Side-chain replacements in a minibinder against SdhE

A helical glutamate on the target, the FAD assembly factor SdhE, sits ringed by hydrogen-bonding side chains from a 92-residue minibinder. All structures here are predicted, and the verdicts on binding are computed from them, not measured.

Target sequence: MSDEMTLEERKVIYRARRGLKEIDVYFDPYVKNYYLKADPAEKALFAELVEQEDPDLLDWFMEVSEPPRTELREFIYKLKQYVHG

Starting binder: ASRSAAERYLREFVRIYKAANPESDDAQLERVYAYLAWSYRRLRREGLSAAEALAAVGYILIRVVARHGLPERAQRRFRREVERLIEEIRRQ

That glutamate is Glu22, and it meets the binder's Tyr17, Gln28 and His68, from helices 1, 2 and 3 respectively. Binder helices 2 and 3 also cover a second stretch of the target, from Pro55 to Val64. Each mutant is made from the running best, initially the starting design, and all replacements are in the binder.

1. Tyr35Val and Val64Lys come together. Binder Tyr35, on helix 2, lies against target Pro55 and Leu58 and hydrogen-bonds to Asp59, while binder Val64, on helix 3, touches target Glu22 and Met62. Predicted binding is weaker, and the binder has no reliable placement. Losing the ring or partly burying a charge could be responsible.

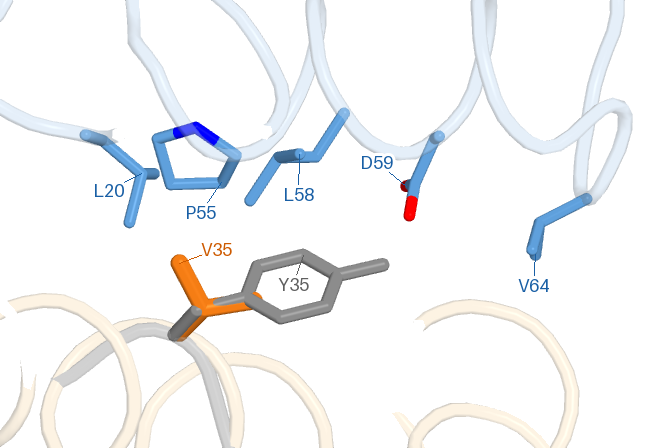
Tyr35Val overlaid on the earlier pose, with the old side chain gray, the new one orange, and target residues including Pro55, Leu58 and Asp59 blue. Throughout, dashed lines are the polar contacts of just the one model drawn; the discussion ignores those that don't recur across predictions.

2. Gln28Asp alters a helix 2 residue that rests on target Leu20 and Lys21 and hydrogen-bonds to the Lys21 backbone and to Glu22. The mutant is predicted to bind more weakly. Its pose is uncertain, but aspartate is shorter, cannot donate hydrogen bonds, and probably repels Glu22.

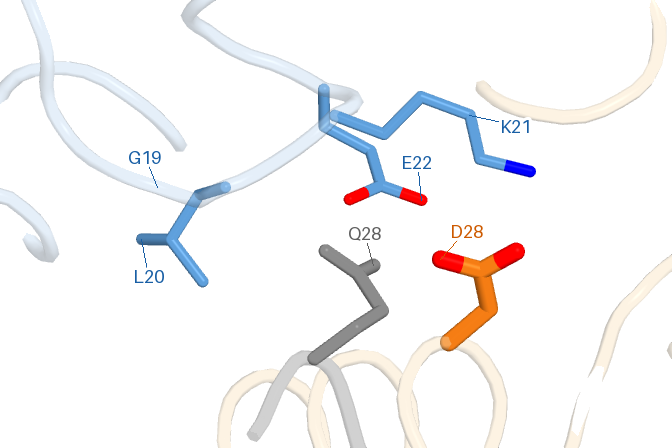
Gln28Asp beside target Gly19, Leu20, Lys21 and Glu22.

3. Tyr17Trp enlarges the helix 1 ring that leans on target Glu22 and hydrogen-bonds to it. Binding comes out weaker in the prediction, with no dependable complex to inspect. The indole presumably cannot put its donor where the tyrosine hydroxyl sits.

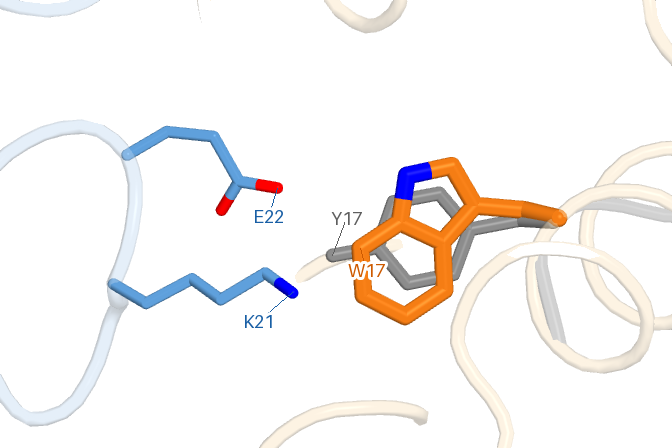
Tyr17Trp overlaid on the earlier pose, near target Lys21 and Glu22.

4. Val64Ala trims the binder side chain lying against target Glu22 and Met62. Predicted binding weakens. The model settles on no clear arrangement, though a lone methyl group would plausibly leave this spot underfilled.

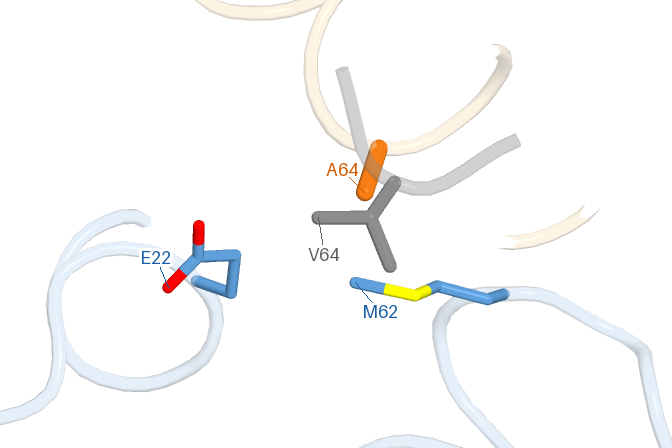
Val64Ala with target Glu22 and Met62.

5. Tyr35Phe keeps the ring that covers target Pro55 and Leu58 and removes the hydroxyl that bonds to Asp59. The result is weaker predicted binding and an uncertain pose. Since only the hydroxyl differs, its hydrogen bond probably matters.

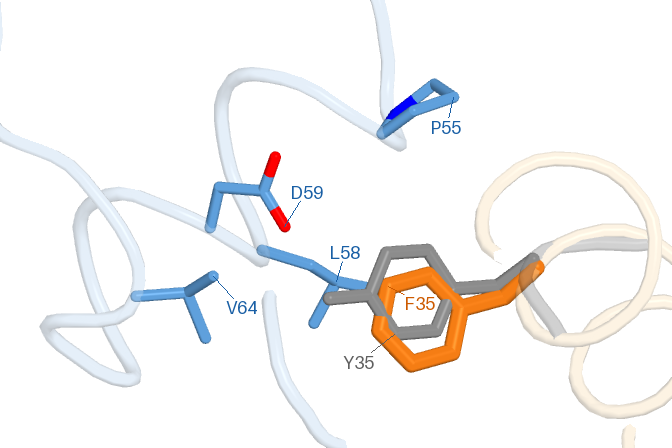
Tyr35Phe overlaid on the earlier pose, among target Pro55, Leu58, Asp59 and Val64.

6. Gln28Thr and Tyr35Arg change both the glutamine bonded to target Lys21 and Glu22 and the tyrosine on target Pro55, Leu58 and Asp59. Modelled binding is weaker, so the starting design remains the running best. No trustworthy pose emerges. Threonine may be too short, or arginine a poor substitute for the ring, but the effects cannot be separated.

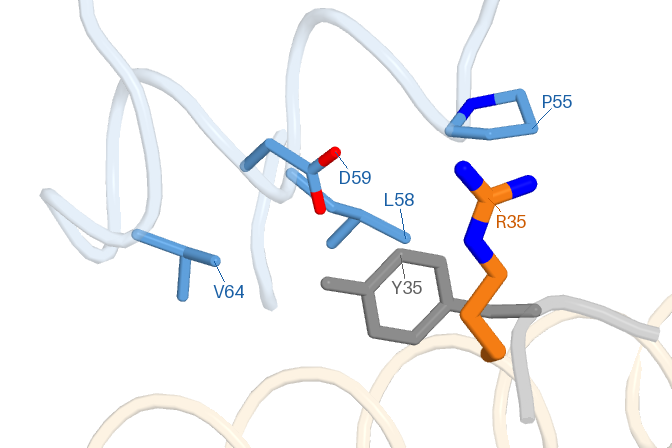
Tyr35Arg with target Pro55, Leu58, Asp59 and Val64.

7. Arg67Ile replaces a helix 3 arginine that touches target Met62 and forms a salt bridge with Glu63, while lying close to the positive Lys80. Predicted binding is far stronger, and this mutant becomes the running best. Ile67 nestles against target Glu22, Tyr26 and Met62, and elsewhere binder Asn21 loses its hydrogen bond to target Lys21. Nonpolar packing and relief from charge repulsion apparently outweigh the lost polar contacts.

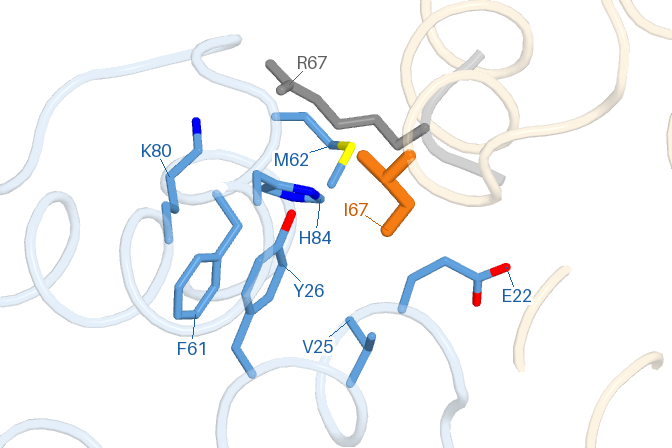
Arg67Ile among target Glu22, Tyr26, Met62, Lys80 and His84.

8. Arg63Lys changes another helix 3 arginine, this one hydrogen-bonded to the backbone of target Met62 and Glu63. The prediction is for stronger binding, and Lys63 is carried forward with Ile67. The lysine lies along target Met62, and binder Asn21 regains its bond to target Lys21 as binder Gln28 stops packing there. Lysine may fit this surface more easily, although the contacts do not clearly explain the gain.

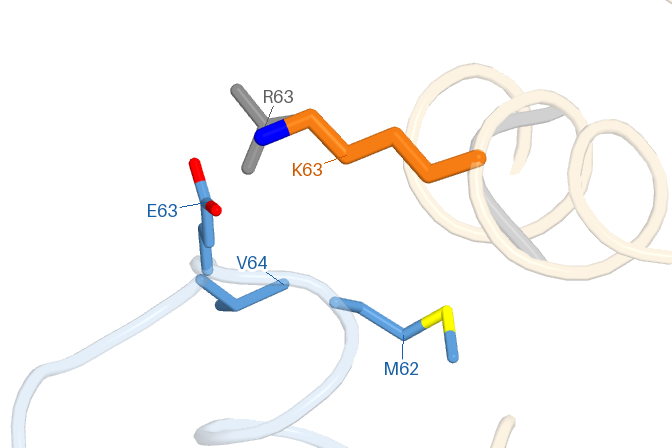
Arg63Lys beside target Met62, Glu63 and Val64.

9. Ile67Trp puts a large ring in place of the isoleucine, which in the running best touches target Glu22, Tyr26, Met62 and also His84. Predicted binding becomes much weaker. Tryptophan keeps Met62 and His84 and reaches Lys80, but gives up Glu22 and Tyr26, while binder Arg31 loses a bond to the target's Arg18 backbone. The ring seems too bulky for the niche isoleucine occupies.

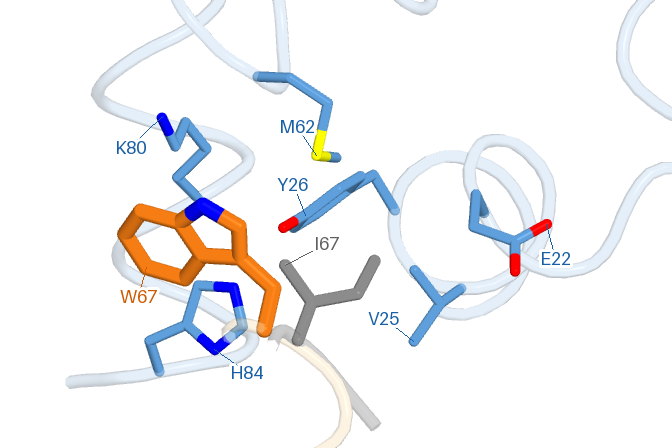
Ile67Trp among target Glu22, Tyr26, Met62, Lys80 and His84.

10. Arg42Leu exchanges the helix 2 arginine that pairs with target Asp59 for a nonpolar residue. This mutant has far weaker computed binding and cannot be placed with confidence. The salt bridge probably helps hold helix 2 on the target.

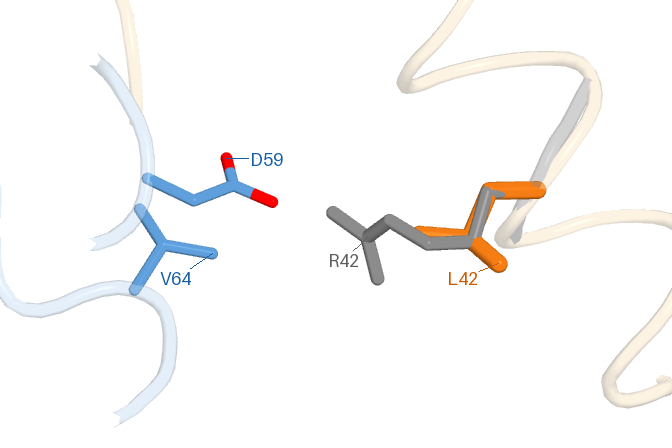
Arg42Leu overlaid on the earlier pose, near target Asp59 and Val64.

11. Asn21Tyr alters the binder loop after helix 1, where asparagine hydrogen-bonds to target Lys21. Binding is predicted to be much weaker. Tyrosine only grazes Lys21, binder Gln28 resumes packing on that lysine, and binder Ile67 leaves target His84. These small shifts hardly explain so large a drop, since mutant 7 also lacks the hydrogen bond. Perhaps the loop accommodates a ring poorly.

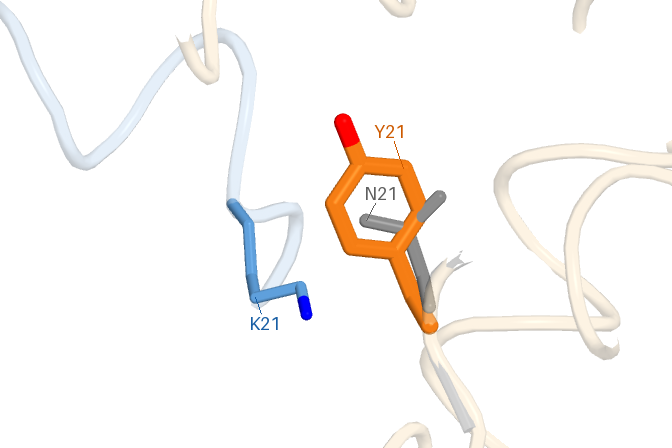
Asn21Tyr beside target Lys21.

12. Arg31Tyr replaces a helix 2 arginine that lies over target Gly19 and Leu20 and hydrogen-bonds to the backbone of Arg18 and Gly19. Much weaker predicted binding follows. Tyrosine retains only the Leu20 contact, which suggests that this target loop needs a long, flexible donor to reach its carbonyls.

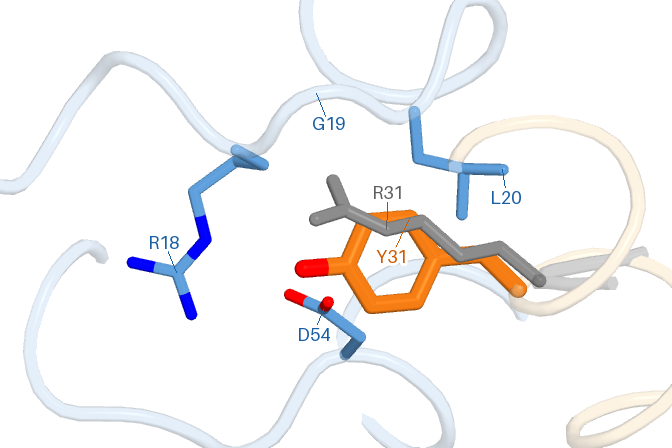
Arg31Tyr with target Arg18, Gly19, Leu20 and Asp54.

13. Val32Glu and Tyr35Trp both fall on helix 2, where the valine just brushes target Glu22 and the tyrosine engages target Pro55, Leu58 and Asp59. Together they make predicted binding far weaker and leave the pose unresolved. A new carboxylate may repel Glu22, and tryptophan lacks the hydroxyl for Asp59, so either could be at fault.

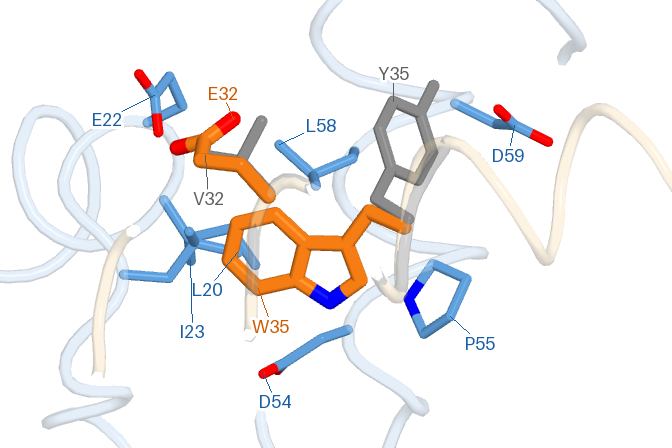
Val32Glu and Tyr35Trp overlaid on the earlier pose, near target Glu22, Pro55, Leu58 and Asp59.

14. Tyr35Thr shortens the residue on target Pro55, Leu58 and Asp59, while Lys63Leu removes the charge from the one on target Met62. Modelled binding is far weaker, without a credible docking. Threonine probably cannot span the distance to Asp59, and the leucine's own effect is unknown.

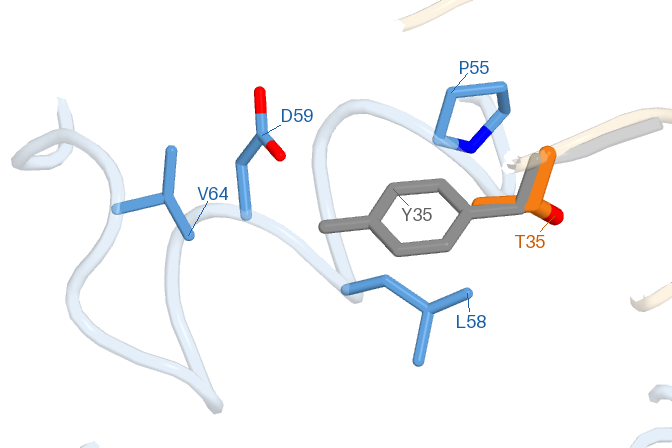
Tyr35Thr overlaid on the earlier pose, among target Pro55, Leu58, Asp59 and Val64.

15. Tyr35Val takes the same ring off target Pro55 and Leu58, now alongside His68Asn. That helix 3 histidine contacts target Lys21 and hydrogen-bonds to Glu22. The pair is predicted to bind much more weakly, and no firm pose results. Both stretches of the site may lose contact, but the histidine's share cannot be isolated.

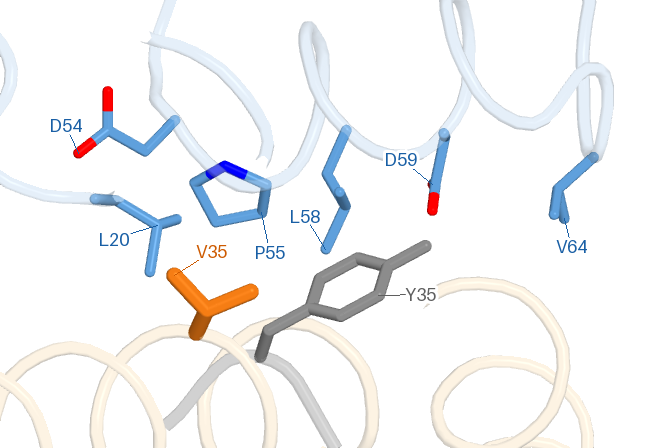
Tyr35Val with target Leu20, Pro55, Leu58 and Asp59.

16. Asn21Leu and Val64Leu change the loop residue bonded to target Lys21 and the helix 3 valine against target Glu22 and Met62. Predicted binding is stronger, and both replacements are kept. Leu21 makes no lasting target contact, whereas Leu64 holds the valine's partners and adds target Leu58. Binder Gln28 now packs against target Lys21 and binder Tyr35 against target Met62, while binder Ile67 leaves target His84. Fuller packing at position 64 would agree with the Val64Ala result, but neither leucine is tested alone.

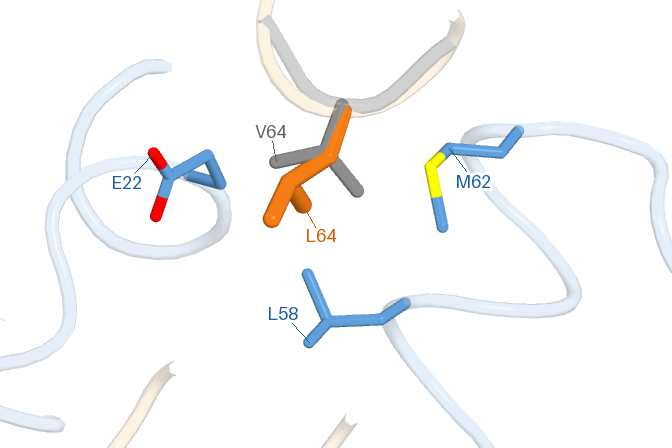
Val64Leu with target Glu22, Leu58 and Met62.

The best design overall is mutant 16, which carries Asn21Leu, Arg63Lys, Val64Leu and Arg67Ile. Its interface is confidently modelled, and its predicted binding is far stronger than the starting design's.

Final binder: ASRSAAERYLREFVRIYKAALPESDDAQLERVYAYLAWSYRRLRREGLSAAEALAAVGYILIKLVAIHGLPERAQRRFRREVERLIEEIRRQ

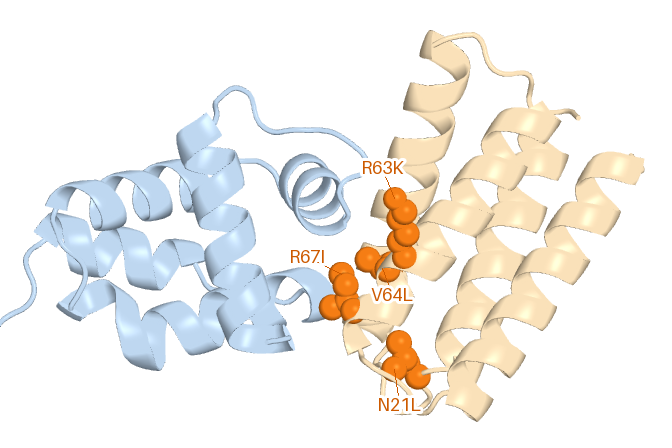
The final complex, with the target pale blue, the binder pale orange, and side chains that differ from the start as orange spheres.

Against this target, the predictions favor hydrogen-bond donors around Glu22, supplied by binder Tyr17, Gln28 and His68, and an arginine at binder position 31 for the backbone of the target's Gly19 loop. Target Asp59 is best served by binder Arg42 and the hydroxyl of Tyr35, whose ring joins binder Trp38 over target Pro55. The final model also pairs binder Glu23 with target Lys21 and binder Ile60 with target Val64, though positions 23, 38 and 60 are never varied.

Around target Met62, the predictions favor aliphatic packing from helix 3: isoleucine at 67, the lysine chain at 63, and probably leucine at 64. They disfavor arginine or tryptophan at binder position 67, alanine at 64, aspartate at 28, tryptophan at 17, tyrosine at 21 or 31, and any tested replacement that deprives target Asp59 of a polar partner.